Variants of a minibinder against the Smg homolog of Nitrosococcus oceani

The target was the protein Smg homolog from Nitrosococcus oceani. Its site was a largely hydrophobic surface formed by several helices, bordered by a loop and an acidic patch.

Target sequence: MKENVLDVLMYLFQNYMDSEVESQPTKESLEVELTEAGFHHAEIGKAFDWLEGLALLQQSEPRRFPVTNSSIRIFTLHEKEKLDTECRGFLLFLEQVGVLDSMTRELIIDRVMALEAEDFDLEHLKWVILMVLSHQPGQEAAYAWMEDLVFDEVSDLLH

Starting binder sequence: SRLLGNMTEEEKREALEELHADFKRQEREVRERYAGPGASPEEYRRAMRRVRFLFTRDMLMILVQ

In silico complex, binder last:
């Protein structure tokens, strides 16, 4: 969906990961670039607001204590409307194999629910997971797994 | 809500300059780590991608504040 907040983010990451960065952009120069790429100001603003929200959550003191033995997370009706069976199964799988702990899972769900996209799918979920994991202390192996899945589609994760 | 990000333009500029310097240092370290014979091209590509992804994320987080 080209009007999606995640489309703005993916565009920016593609541009800055594929080229040598010699000078620093400004917020204004990014807005011009995104407008020239075809994004509307509302989409650009929502993407920046989403990033601010992520920064706030990761600035808060994370709870390091609630590693629970609960094997089942109960999703609300609103969460199920956005996270379909495939998405919910993927979250459970990642937690089962140790890629996510319960705190990181809840951060991911929070960031998903902050998006307004109508057609949220598994590929969108993978990007949200990657964004959440990218700055989590002690999550370098989990990040590496998701990075490969998002960028290289490593099939070995399915075995 | 304005719970985060009340950086002045000067504070942003300084933070971005520090971030850029750290990024360039990390790029050089990756290039040096994987410069020798027998270095894995896949490990180099993965390490560089991580450095660039984290730089991009941190840059955006500064700019939106």
């Amino acid at each position: 969906m080209k009007e999606n907040v995640l489309d703005v983010l993916m565009y920016l990451f593609q541009n800055y990961m594929d080229s040598e960065v010699e000078s620093q952009p400004t917020k204004e120069s990014l807005e011009v670039e995104l407008t020239e790429a075809g994004f509307h100001h509302a989409e650009i603003g929502k993407a920046f607001d989403w990033l601010e929200g992520l920064a706030l959550l990761q600035q808060s003191e994370p709870r390091r204590f609630p590693v629970t033995n609960s094997s089942i997370r109960i999703f609300t009706l609103h969460e199920k409307e956005k996270l379909d069976t495939e998405c919910r199964g993927f979250l459970l799988f990642l937690e089962q194999v140790g890629v996510l702990d319960s705190m990181t899972r809840e951060l991911i769900i929070d960031r998903v629910m902050a998006l307004e996209a109508e057609d949220f799918d598994l590929e969108h979920l993978k990007w949200v997971i990657l964004m959440v994991l990218s700055h989590q202390p002690g999550q370098e192996a989990a990040y590496a797994w998701m990075e490969d899945l998002v960028f290289d589609e490593v099939s070995d994760l399915l075995h | 809500s304005r719970l985060l990000g009340n950086m002045t333009e000067e504070e942003k500029r300084e933070a971005l300059e520090e971030l850029h310097a750290d990024f360039k240092r990390q790029e050089r370290e990756v290039r040096e780590r994987y410069a020798g014979p027998g270095a894995s091209p896949e490990e180099y590509r993965r390490a560089m991608r991580r450095v660039r992804f984290l730089f991009t994320r941190d840059m955006l987080m500064i700019l939106v504040q």

The 65-residue binder laid its second helix along the site, while its first helix met the target loop. Nothing was assayed; all structures and effects on binding were predicted by a model. Each mutant was made from, and compared with, the best design so far, called the baseline. Residues are the binder's unless assigned to the target.

1. The mutant with histidine in place of Lys24 and isoleucine in place of Thr56 was predicted to engage the target about as strongly as the baseline did. His24 gave up lysine's bonds to target Val21 and Glu22, while Ile56 kept target Phe13 and Tyr16 and added Met17. The extra packing may have offset the lost polar contacts.

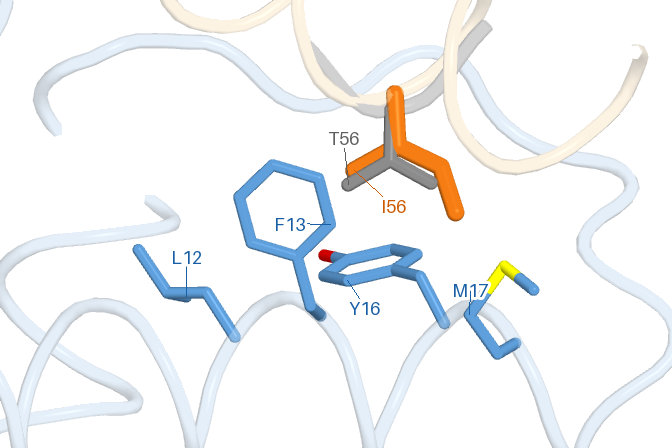
Isoleucine (orange) in place of Thr56 (gray), with target Phe13, Tyr16 and Met17 (blue). Here and below, any dashes link polar atoms that lie close in one sampled model; the description keeps to bonds found in a majority of the models.

2. With asparagine in place of Arg49 and tryptophan in place of Leu60, predicted binding was far worse. Arg49 had paired with the acidic patch, and Leu60 had nestled against target Leu12, Phe13 and Leu51. The mutant could not be placed reliably; lost charge and excess bulk were both plausible causes.

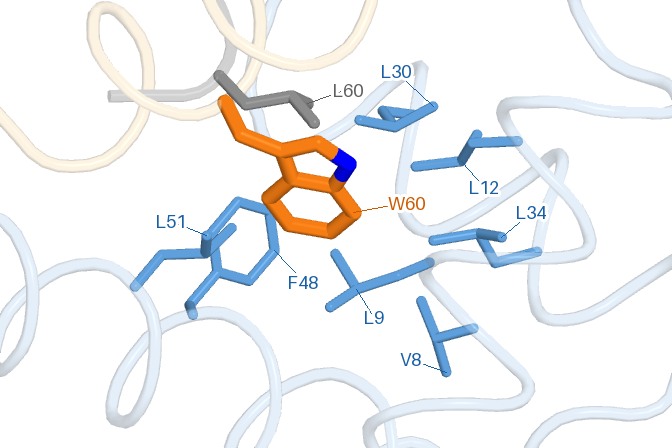
Tryptophan in place of Leu60, with target Leu12, Leu30, Phe48 and Leu51.

3. Isoleucine in place of Met61 and lysine in place of Val64 gave a large predicted loss. Both original residues had touched target Leu51, with Val64 also against target Phe48. No dependable pose emerged, although burying a lysine on this mostly nonpolar surface would probably be costly.

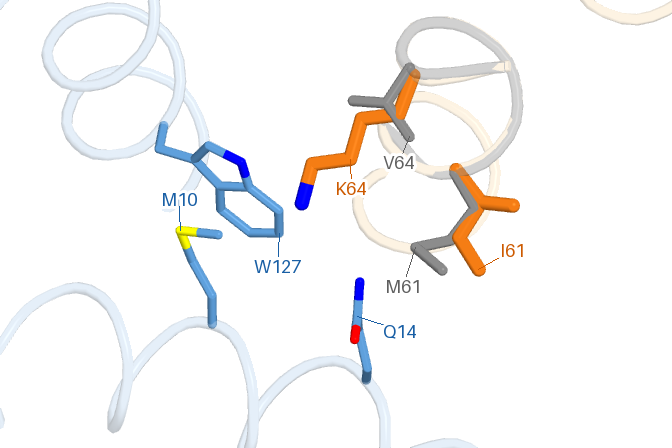
Isoleucine in place of Met61 and lysine in place of Val64, with the old binder overlaid on the new pose beside target Met10, Gln14 and Trp127.

4. Tyrosine in place of Leu54 and alanine in place of Arg57 rendered the binder more potent in the model. Tyr54 kept target Ser134 and reached Tyr143. Ala57 surrendered arginine's hydrogen bonds but formed a backbone one to target His135, which Met61 now also touched. A closer fit may have helped, though neither change was isolated. This mutant became the baseline.

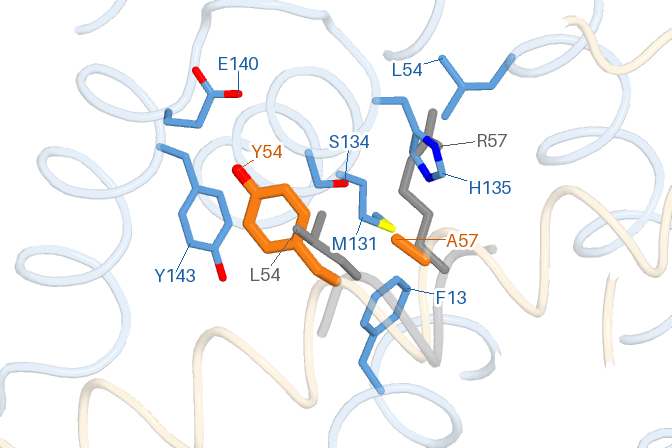
Tyrosine in place of Leu54 and alanine in place of Arg57, with target Phe13, Ser134, His135 and Tyr143.

5. The mutant with valine in place of Arg49 and tryptophan in place of Ala57 was predicted to engage the target far less strongly than the baseline did. Its placement was uncertain. Valine could not keep the salt bridge to target Glu147, and tryptophan may have crowded target Phe13 and His135.

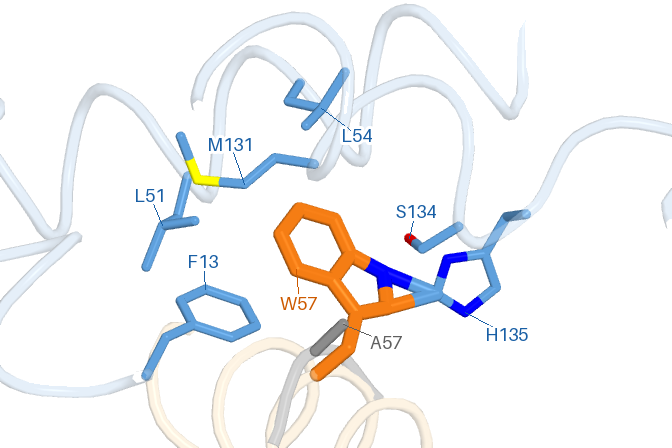
Tryptophan in place of Ala57, with target Phe13, Met131 and His135.

6. With serine in place of His20 and tyrosine in place of Leu60, modelled binding was far worse. Ser20 lost the hydrogen bond to the backbone of target Val21. Tyr60 bonded to the backbone of target Leu12 and reached target Tyr16, but Thr56 and Met59 lost that tyrosine, suggesting that the larger ring displaced its neighbours.

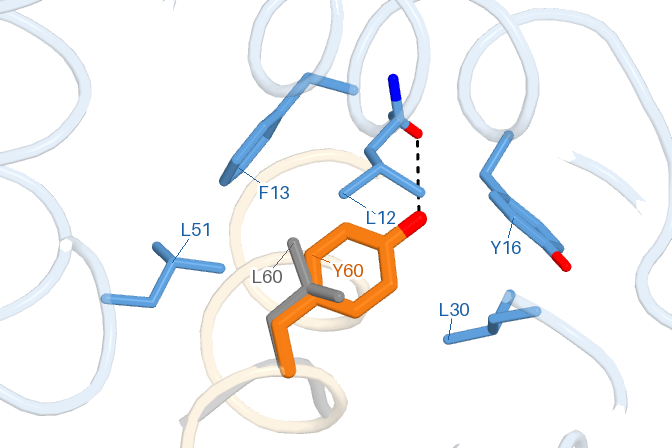
Tyrosine in place of Leu60, with target Leu12, Phe13 and Tyr16.

7. Asparagine in place of Gly5 and valine in place of Tyr54 gave a predicted loss. Loop position 5 made no lasting contact in either form. The short Val54 no longer reached target Tyr143, and Arg46 and Arg49 lost their salt bridges, suggesting a looser hold near the acidic patch.

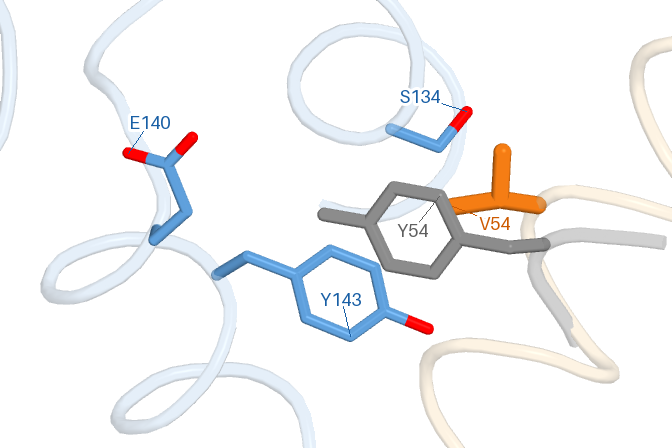
Valine in place of Tyr54, with target Ser134, Glu140 and Tyr143.

8. Asparagine in place of Leu3 and tyrosine in place of Glu17 left predicted potency about equal to the baseline's. Both original residues had only grazed the target. Asn3 now met target Leu56 and Tyr17 made a backbone hydrogen bond to target Gln24, peripheral contacts that apparently added little.

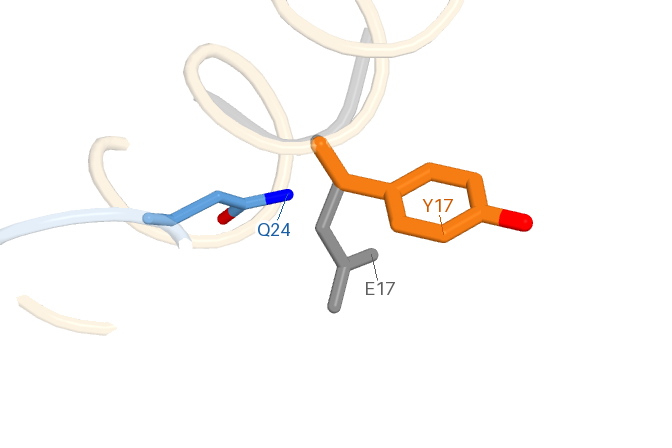
Tyrosine in place of Glu17, with target Gln24.

9. The mutant with valine in place of Arg50 and tyrosine in place of Val64 was predicted to bind far less strongly than the baseline, and its pose was unreliable. Arg50 had lain against target Tyr143 and paired with target Glu147. Losing that charge, or forcing a ring against target Phe48 and Leu51, could have been responsible.

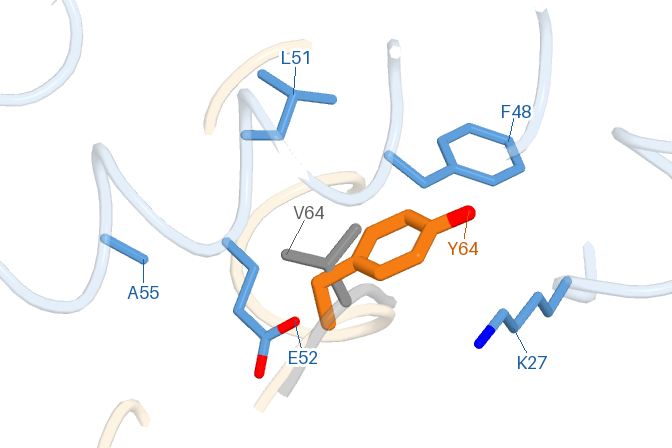
Tyrosine in place of Val64, with target Phe48, Leu51 and Glu52.

10. With phenylalanine in place of Tyr54 and valine in place of Thr56, computed binding was worse. Each position shed a hydroxyl yet kept its partners, and Val56 added target Met17, so the local contacts did not explain the result. Elsewhere, His20 lost its bond to target Val21.

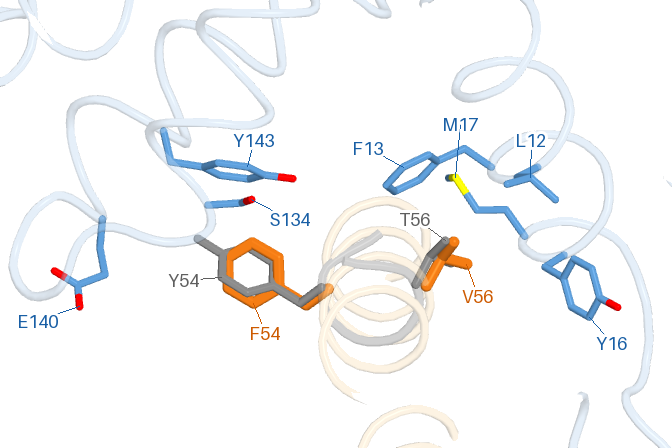
Phenylalanine in place of Tyr54 and valine in place of Thr56, with target Phe13, Met17 and Tyr143.

11. Glutamate in place of Arg31 and serine in place of Ala57 were together predicted to be neutral. Glu31 abandoned the salt bridge to target Glu20, while the small Ser57 added hydrogen bonds to target Ser134 and His135. The effects may have cancelled, or both been minor.

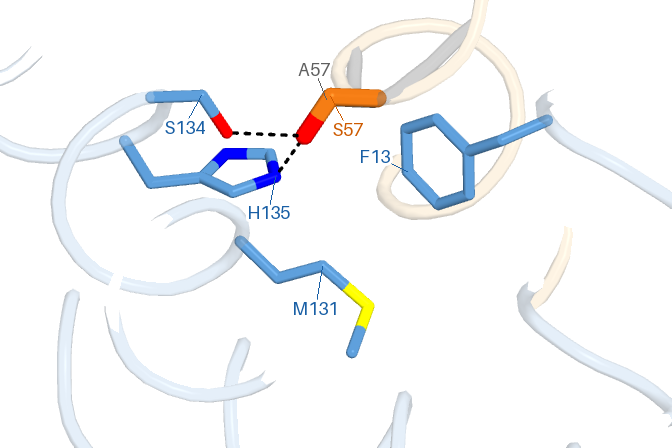
Serine in place of Ala57, with target Phe13, Ser134 and His135.

12. Aspartate in place of Gly5 and lysine in place of Arg46 left the binder about equally potent in the model. Asp5 had no stable partner. Lys46 paired with target Glu153 instead of Asp148, suggesting that the acidic patch could accept a positive charge in more than one place.

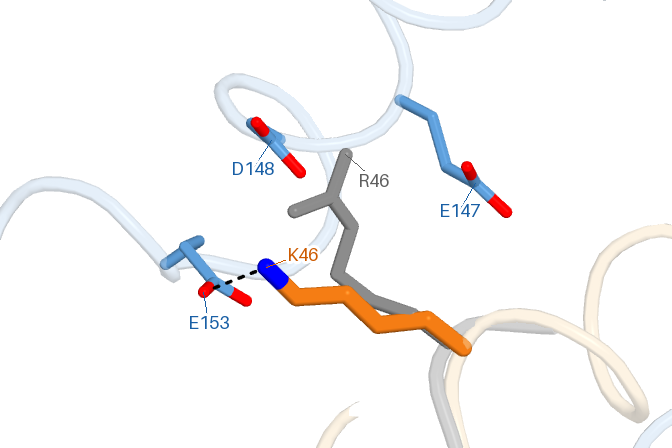
Lysine in place of Arg46, with target Asp148 and Glu153.

13. The mutant with histidine in place of Glu17 and tyrosine in place of Thr56 was predicted to engage the target far more weakly than the baseline did. Position 17 stayed marginal. Tyr56 bonded to the backbone of target Leu12, but His20, Arg50 and Arg52 lost contacts, as though the ring had shifted the binder.

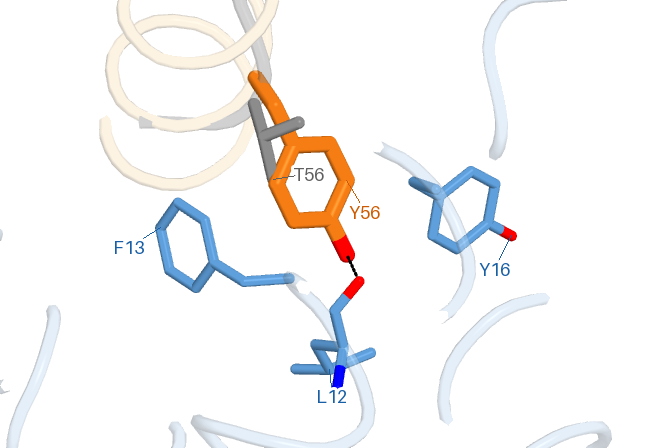
Tyrosine in place of Thr56, with target Leu12, Phe13 and Tyr16.

14. With asparagine in place of Arg50 and isoleucine in place of Tyr54, predicted binding was worse. Ile54 retained target Ser134 and Tyr143, but Asn50 held only a backbone hydrogen bond to target Glu147, where arginine had made a salt bridge. Arg46 also lost its bridge, so weaker charge pairing may have contributed.

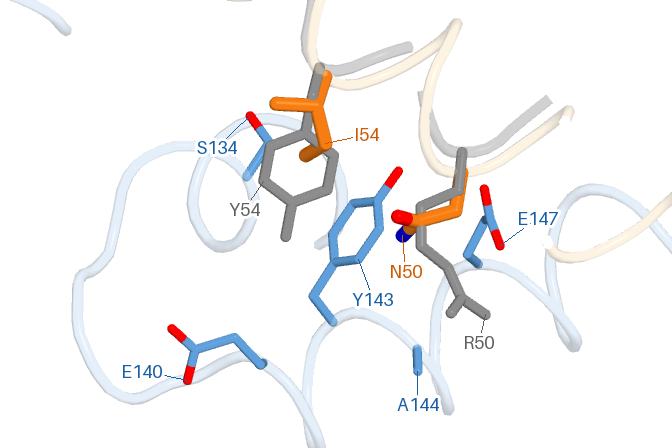
Asparagine in place of Arg50 and isoleucine in place of Tyr54, with target Ser134, Tyr143 and Glu147.

15. Leucine in place of Tyr54 and valine in place of Thr56 were together neutral in the model. Leu54 still spanned target Ser134 and Tyr143, and Val56 again added target Met17. Comparison with mutant 10 suggested that, alongside Val56, flexible leucine fitted better than phenylalanine.

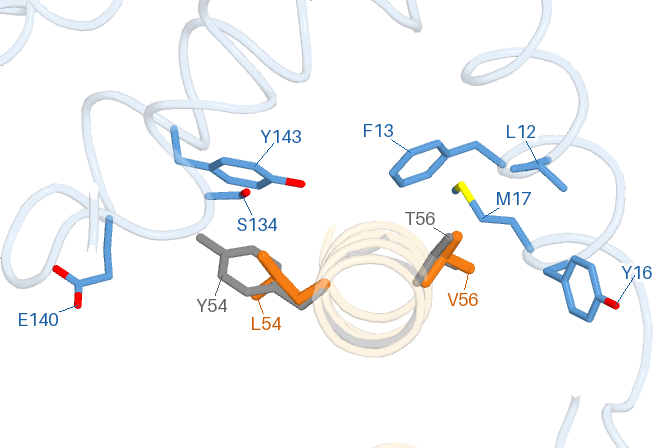
Leucine in place of Tyr54 and valine in place of Thr56, with target Met17, Ser134 and Tyr143.

16. Arginine in place of Glu17 and leucine in place of Phe23 raised predicted potency. These first-helix positions kept their partners, Arg17 brushing target Gln24 and Leu23 resting on target Val21, so direct contacts explained little. His20 gained packing against that valine, and the charge reversal may have suited the acidic target. This mutant became the baseline.

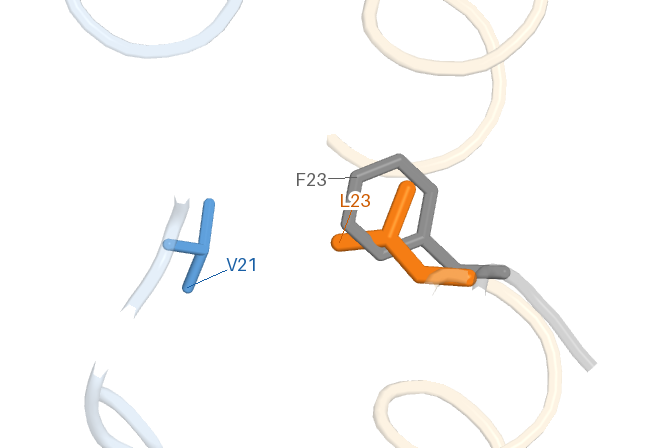
Leucine in place of Phe23, with target Val21.

17. The mutant with tyrosine in place of Leu4 and tryptophan in place of Val64 was predicted to bind less strongly than the baseline. Tyr4 gained target Glu52 and Ala55. Trp64 left target Leu51 and Glu52 for Lys27, Leu30 and Glu31, suggesting that it could not fit where valine had sat.

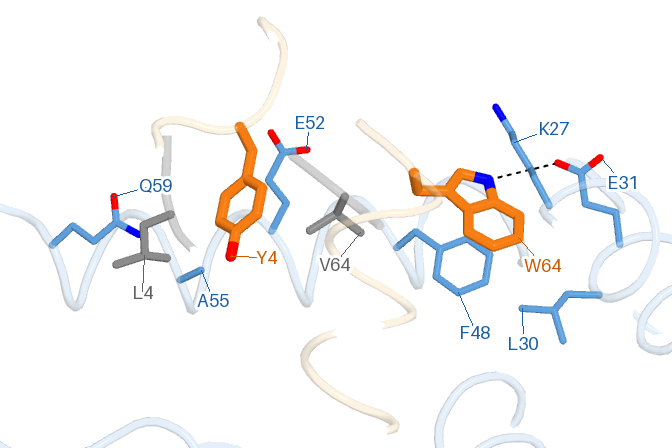
Tyrosine in place of Leu4 and tryptophan in place of Val64, with target Glu31, Phe48 and Glu52.

18. With arginine in place of Glu42 and phenylalanine in place of Tyr54, modelled binding was essentially unaffected. Position 42, previously unengaged, formed a salt bridge to target Asp152, while Phe54 kept target Ser134 and Tyr143. The new bridge may have balanced a cost of removing the hydroxyl.

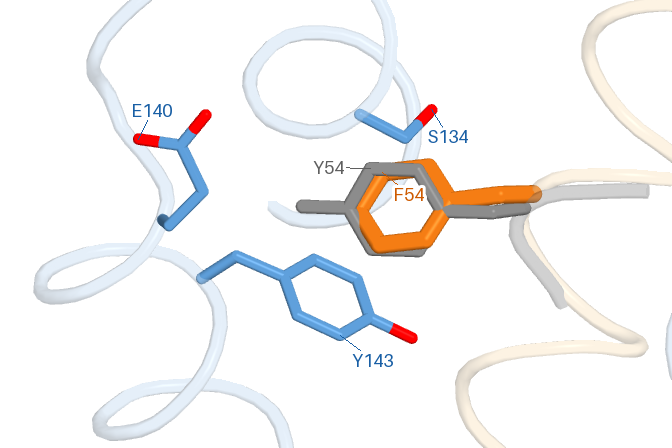
Phenylalanine in place of Tyr54, with target Ser134, Glu140 and Tyr143.

19. Arginine in place of Glu42 and tyrosine in place of Phe55 made the binder slightly more potent in the model. Arg42 bridged to target Asp152 and Asp156, and Tyr55 stayed against target Val21. Better charge matching was a plausible cause, though the changes were not separated. Both were kept.

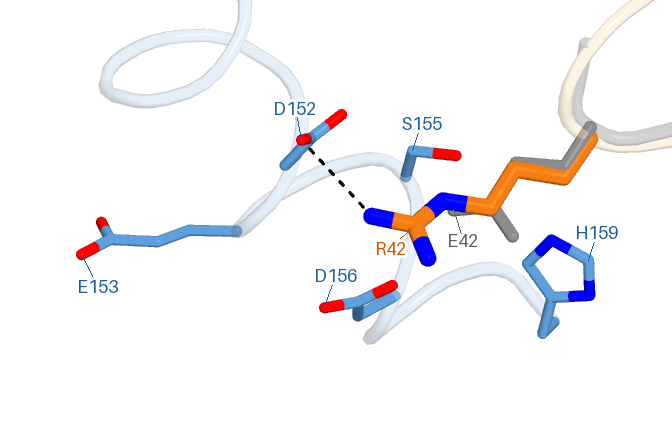
Arginine in place of Glu42, with target Asp152 and Asp156.

Mutant 19 was the best of the series, differing from the start by Arg17, Leu23, Arg42, Tyr54, Tyr55 and Ala57. It was predicted to bind far better than the start, with moderate confidence in the modelled interface.

Final binder sequence: SRLLGNMTEEEKREALRELHADLKRQEREVRERYAGPGASPREYRRAMRRVRFYYTADMLMILVQ

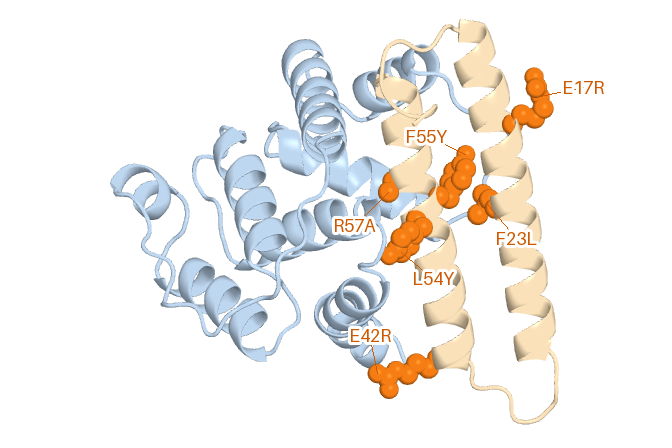
The final complex, with the target pale blue, the binder pale orange and side chains that differ from the start as orange spheres.

Overall, the predictions favored a closely fitted second helix, although paired changes made every single-position preference an inference. Phe53, never varied, sat among target Phe13, Trp127, Tyr143 and Phe151, while Leu60, Met61 and Val64 continued the nonpolar face. Position 57 suited a small residue, alanine or serine, and position 56 a compact branched one such as threonine. Tyrosine served well at 54, with leucine tolerated alongside Val56. Positive side chains at 42, 46, 49 and 50 matched the acidic patch, and His20 and Leu23 held the target loop. The predictions disfavored mutants with large aromatics at 56, 57, 60 or 64, lysine at 64, valine or isoleucine at 54, or no charge at 49 or 50.